# Fitting a minibinder to the fructose transporter component FruA

The site on FruA, the fructose-specific EIIABC component of a bacterial PTS system, posed a problem of mixed chemistry. Leucine, isoleucine and methionine side chains lay among histidines, charged residues and exposed loop backbone, so a binder had to cover oily surface without leaving polar groups buried and unpaired.

Target sequence: MEIKDVLDTKLMILDIKSQSKKEVVKELIKPLVKEGIVKNQDSFFETIMHRETLSTTGIGMGIAIPHGKSDMVTRPSIVFGKSKEGVDYEALDGEPSYIFFLIAVPEGSDNEHLKVLSQLSRKLMHEETRTKLMQATSEEEVIRVFD

Starting 64-residue minibinder: NRRKRQIRRQIRQLLRQIRDESGLDTSDFKDDLENIGFTEAELVIIRLLAQFLLDILREFRAGQ

Predicted structure:
Amino acid sequence: MEIKDVLDTKLMILDIKSQSKKEVVKELIKPLVKEGIVKNQDSFFETIMHRETLSTTGIGMGIAIPHGKSDMVTRPSIVFGKSKEGVDYEALDGEPSYIFFLIAVPEGSDNEHLKVLSQLSRKLMHEETRTKLMQATSEEEVIRVFD
Amino acid sequence: NRRKRQIRRQIRQLLRQIRDESGLDTSDFKDDLENIGFTEAELVIIRLLAQFLLDILREFRAGQ
């Protein structure tokens, strides 16, 4: 399973308007609810925000990876989000976050998503990847960054 | 540079833990780490990425 096979154009927000940590998480969950992947938005929001209180997933380099494992999730999914203006996501390097990968995982899920997370982390270490994501103007272009 | 070598050593240890605890193949990540001339600041961020990956793997395995 490759990153490009997991990314879904219906699960992308190329122009996040939210300006706060809580707002951007709510915005990123909406496509999952619309596509029937998340059964209850408020429940899944609480799961993600509880995890965020333990330690931020704003890892730095303009990247945040909110995530949650919940019985409200029907299948493993990744939501891509981009904010041109940046969000104060309480990132570890003290800078705004611009690129978001929200990861939703069902309870009892196997390890297949871990392969995708490893591939994603490897790609994101490269500034060229981050730059191409910021420059992308269509959902298909986002997928092509990972070809 | 002694600090860059220390940070690279820490990243290698994290990649070994990821492989040992999850069975994931981290060889491509390790190859990029060894073959790209990252700055010290970039290496610090890569260590955070590797630590974050390990943390997620443990969380998903533990059901949290």

All structures and changes in binding described here were predicted by computation, and none was measured. Each mutant was made from, and compared with, the baseline, meaning the best design up to that point.

## The main helix and its flanks

The binder's third helix supplied most of the starting interface, supported by its second helix and nearby loops.

The loop mutant Leu24→Phe/Asp25→Asn ranked level with the baseline. Phenylalanine lay against the target's Leu114 and Lys115, as leucine had, while asparagine only grazed the target's Ser118.

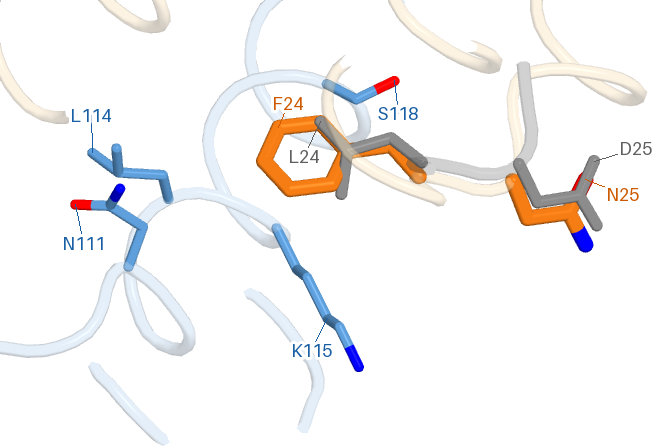
Leu24→Phe/Asp25→Asn near target Leu114, Lys115 and Ser118, with old side chains gray, new ones orange and target residues blue. In every panel, a dashed line is a polar contact in that particular model; the text counts only contacts that most of the models share.

With Glu42→Val/Phe52→Tyr in the third helix, predicted affinity was lower. The binder's Glu42 had sat near the like-charged target Glu127, and its Phe52 against target Thr57, Ile59, Ile65 and His67. The mutant could not be placed reliably, and neither swap could be blamed alone.

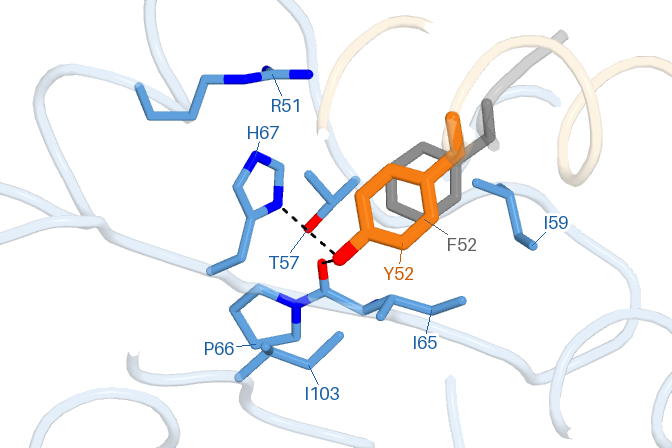
Phe52→Tyr among target Thr57, Ile59, Ile65 and His67.

Leu53→Tyr also ranked lower. This third-helix leucine had rested on the target's Leu117 and Ser118. A long aromatic side chain may not have fitted against that helix, though no dependable model was available to show it.

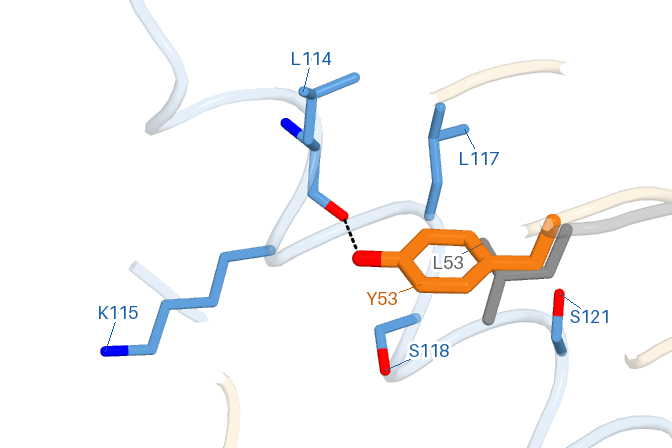
Leu53→Tyr beside target Leu117, Ser118 and Ser121.

The modelled interface deteriorated with Ile45→Leu/Leu49→Asp. The binder's Ile45 had touched target Met61, while its Leu49 had nestled among target Ile59, Met61, Ser121 and Met125. Burying a carboxylate in such oily surroundings was a plausible cost, but the swaps came together and the mutant's placement was uncertain.

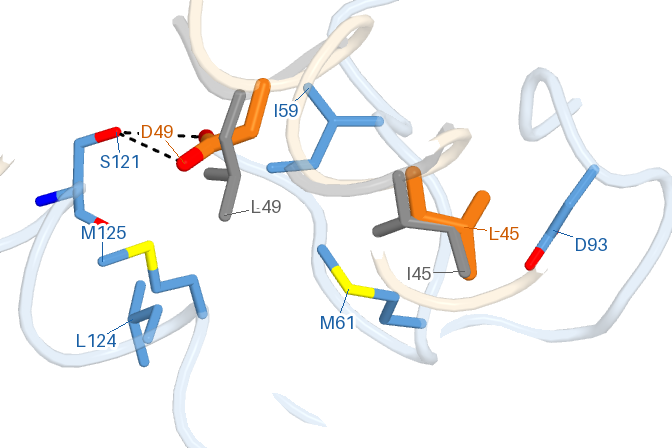
Ile45→Leu/Leu49→Asp near target Ile59, Met61 and Met125.

At the far end of the third helix, Phe60→Trp left predicted affinity about the same. Tryptophan kept the backbone hydrogen bond to target Lys69 and the contact with Val105, and traded the target's His67 for His113 and Leu114, apparently an even exchange.

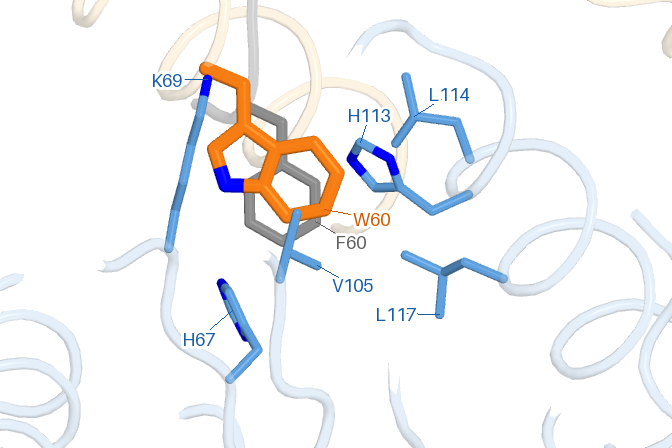
Phe60→Trp with target His67, Lys69, Val105, His113 and Leu114.

## The rim of the interface

In the second helix, Asp32→Ser ranked lower. Aspartate had formed a salt bridge with the target's Arg122 and a hydrogen bond to its His126. Serine is shorter and uncharged, so losing that pairing was the likely cause, although the mutant gave no trustworthy structure.

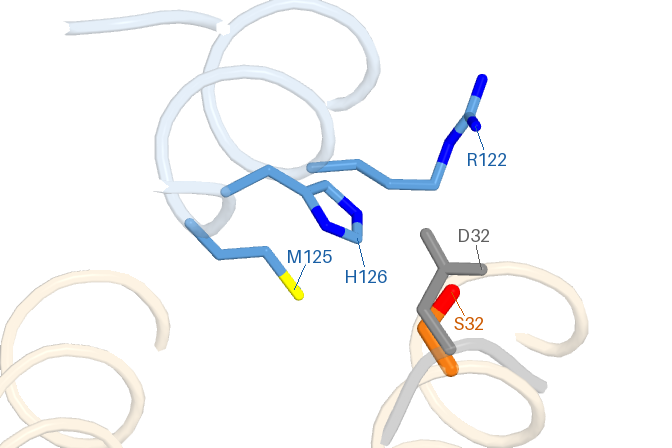
Asp32→Ser near target Arg122, Met125 and His126.

Leu24→Met made no appreciable difference to the ranking. The flexible methionine reached from its loop to the target's Ser118 while keeping Leu114 and Lys115. Three different hydrophobic side chains had thus served about equally here.

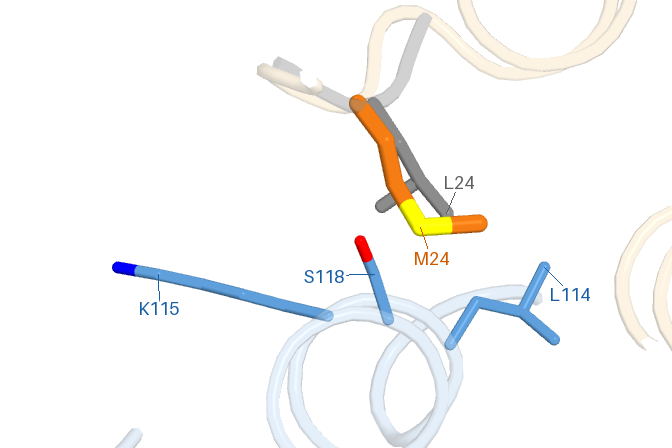
Leu24→Met beside target Leu114, Lys115 and Ser118.

Predicted affinity held steady with Lys30→Phe/Gly63→Asp. Position 30, in the binder's second helix, made no lasting contact with either side chain. Near the binder's C-terminus, glycine had only brushed target Lys69 and aspartate found no partner, so little was at stake.

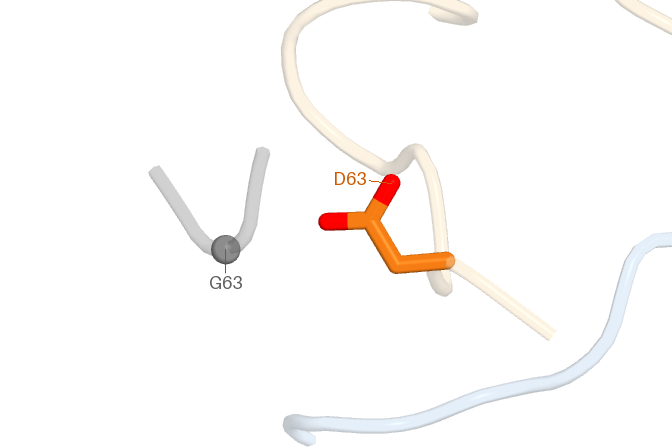
Gly63→Asp, with the old binder laid onto the new pose and no target residue close enough to draw.

Glu59→Leu, late in the third helix, ranked alongside the baseline. Glutamate's salt bridge to target Arg51 and hydrogen bond to target His67 gave way to a backbone hydrogen bond with target Lys69. The salt bridge may have been worth little, as is common where water competes for the charges.

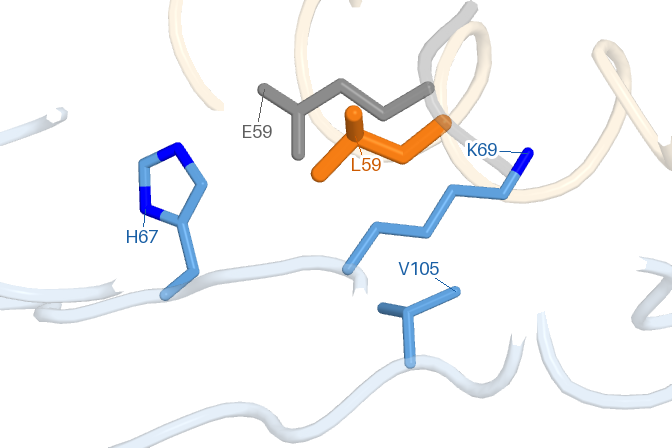
Glu59→Leu near target His67, Lys69 and Val105, with the old binder laid onto the new pose.

## Between the target's loop and helices

The modelled interface was no better or worse for Leu49→Phe. The ring kept the target's Ile59 and Met125 and exchanged its Met61 and Ser121 for Ile63 and Leu124, while the binder's Phe38 lost contact with target Met125. The extra bulk seemed mainly to redistribute the packing.

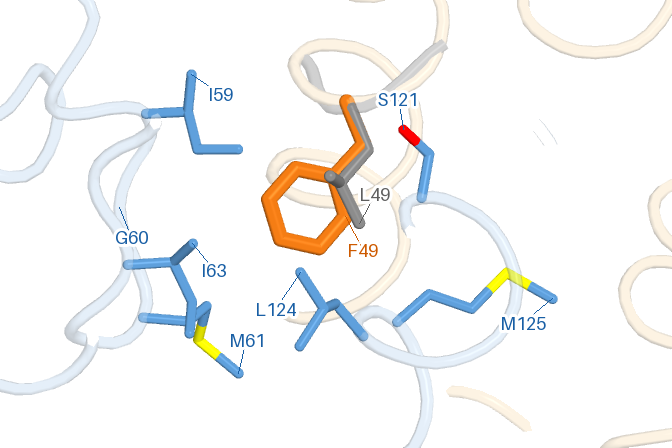
Leu49→Phe among target Ile59, Ile63, Leu124 and Met125.

One helical turn away, Ile45→Phe ranked far higher and became the baseline. Where isoleucine had reached only the target's Met61, phenylalanine also met its Ile59, Gly60, Ile63 and Arg130. The binder's Leu48 gained target Ile59, and its Leu49 gained target Leu124. The broad, flat ring probably filled space that isoleucine had left open, helped by a target glycine with no side chain to obstruct it.

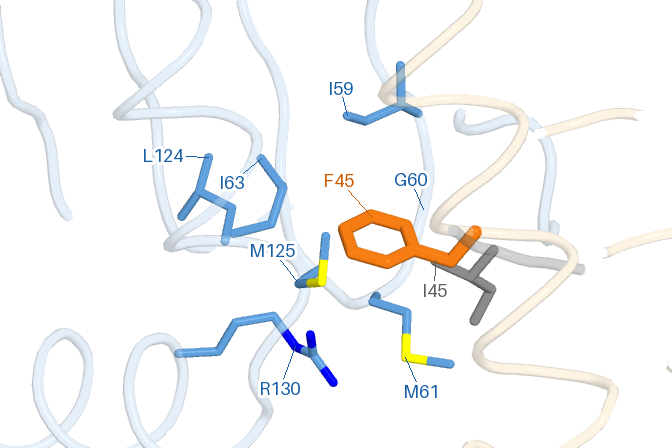
Ile45→Phe among target Ile59, Gly60, Met61, Ile63 and Arg130.

With Leu48→Asn, predicted affinity was higher, and the swap was carried forward. Leucine had leaned on the target's Ile59 and Leu92. Asparagine kept the latter contact and hydrogen-bonded to the backbone of target Ile59. Loops often leave backbone groups unpaired, which may explain why a small amide suited this spot despite its oily neighbours.

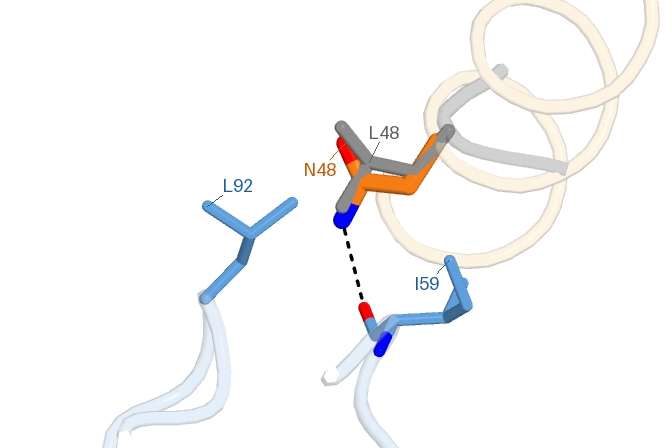
Leu48→Asn beside target Ile59 and Leu92.

## The target's strands and the adjoining loop

Glu59→Tyr/Phe60→Leu left the ranking essentially unchanged. Tyrosine gave up the salt bridge but lay along the target's Arg51, His67, Gly68 and Lys69, hydrogen-bonding to the backbone of that lysine. Leucine kept target Lys69 and Val105 but lost phenylalanine's contacts with His67, Ile103 and His113. Gains and losses may have cancelled.

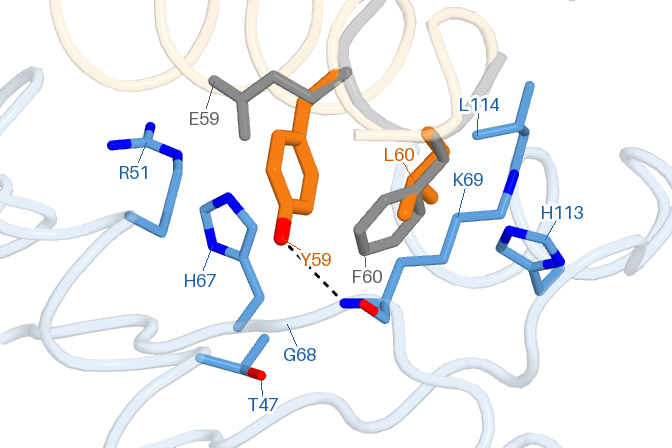
Glu59→Tyr/Phe60→Leu near target Arg51, His67, Gly68 and Lys69.

The modelled interface improved with Phe29→Met/Phe52→Trp, and both swaps entered the baseline. Methionine, in the second helix, touched the same target residues as its predecessor: Ser121, Arg122 and Met125. Tryptophan kept the target's Ile59, Ile65 and His67, added Thr57 and Ile103, and hydrogen-bonded to His67 and the Ile65 backbone. A larger ring with a polar NH made it the likelier contributor, but neither swap was tested alone.

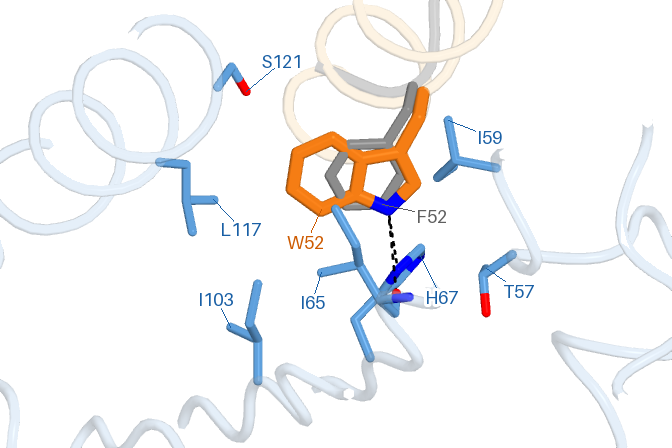
Phe52→Trp among target Thr57, Ile59, Ile65, His67 and Ile103.

Phe45→Tyr ranked on a par with this baseline. The ring retained all its partners and added the target's Leu124, including a hydrogen bond to its backbone. That bond perhaps only repaid the cost of stripping water from the hydroxyl.

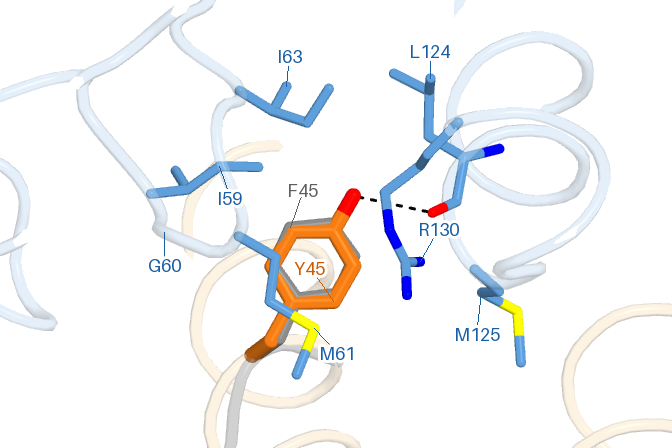
Phe45→Tyr with target Ile59, Met61, Leu124 and Arg130.

Predicted affinity hardly moved with Ile56→Ala in the third helix. Alanine still touched the target's His67 but no longer reached its Ile103 or Leu117. The binder's Trp52 picked up the contact with target Leu117, which may have compensated.

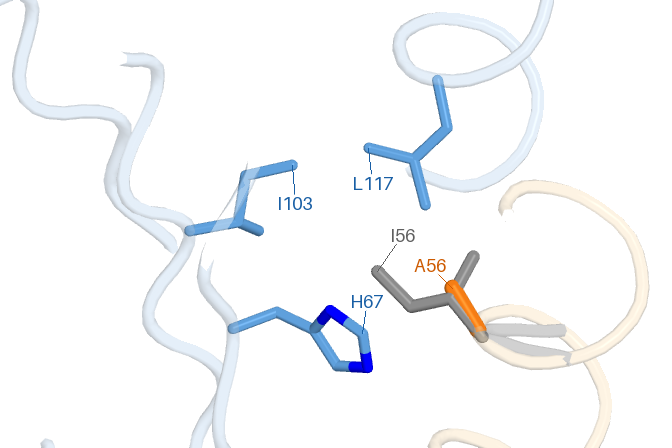
Ile56→Ala near target His67, Ile103 and Leu117.

The mutant Leu49→Phe/Trp52→Tyr ranked lower. Tyrosine preserved both of tryptophan's hydrogen bonds and traded target Ile103 for Leu117, while phenylalanine added target Ile65. Elsewhere, the binder's Met29, Phe45 and Phe60 lost the target's Ser121, Arg130 and Ile103, respectively. Since Leu49→Phe had been neutral on an earlier baseline, and both mutants with tyrosine at position 52 ranked lower, suspicion fell on tyrosine, though crowding between the two rings was also possible.

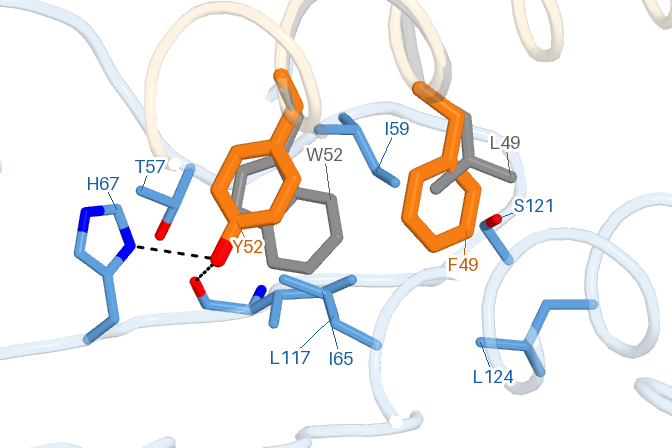
Leu49→Phe/Trp52→Tyr among target Ile59, Ile65, His67, Leu117 and Ser121.

In the binder's tail, Gly63→Tyr had no clear effect on predicted affinity. Glycine's glancing contact with target Lys69 disappeared, and tyrosine, like aspartate before it, did not settle against the target.

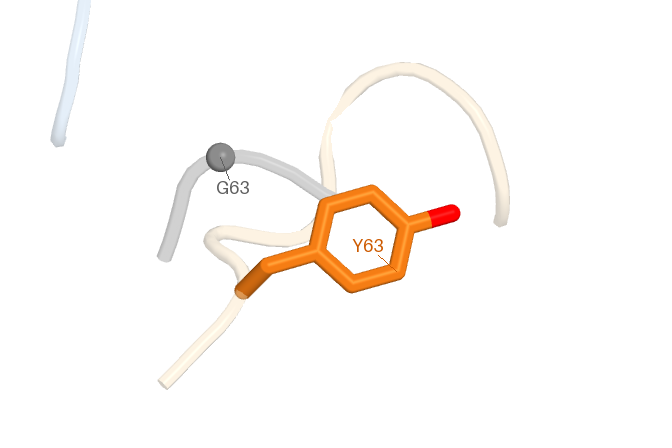
Gly63→Tyr, with the old binder laid onto the new pose and no target residue near enough to show.

## What the site asks of a binder

The best design carried Phe29→Met/Ile45→Phe/Leu48→Asn/Phe52→Trp. It ranked far higher than the start, and its interface was predicted with confidence.

Final sequence: NRRKRQIRRQIRQLLRQIRDESGLDTSDMKDDLENIGFTEAELVFIRNLAQWLLDILREFRAGQ

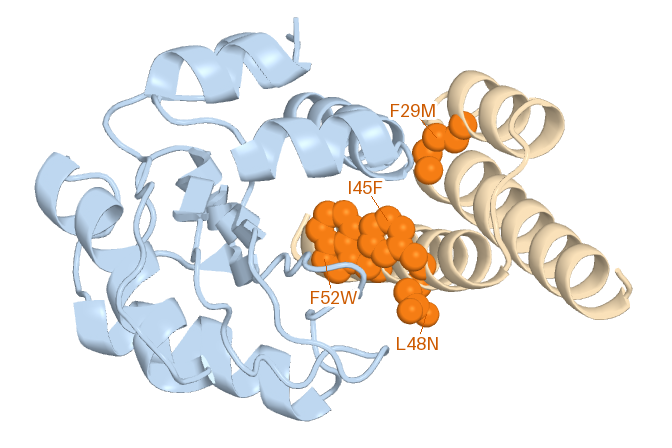
The whole final complex, with the target pale blue, the binder pale orange and the side chains that differ from the start as orange spheres.

The predictions favored a third helix that combined broad hydrophobic packing with hydrogen bonds to the target's loop backbone. On the binder, that meant an aromatic ring at position 45, either phenylalanine or tyrosine, asparagine at 48, and tryptophan at 52, tested together with methionine at 29. They also favored keeping a hydrophobic residue at 49, leucine at 53, and aspartate at 32 opposite the target's Arg122 and His126. Binder positions 24, 25, 30, 56, 59, 60 and 63 tolerated the swaps tried, without predicted benefit.

The models argued against serine at binder position 32 and tyrosine at 53 and, less certainly because they came in double mutants, against aspartate at 49 and tyrosine at 52.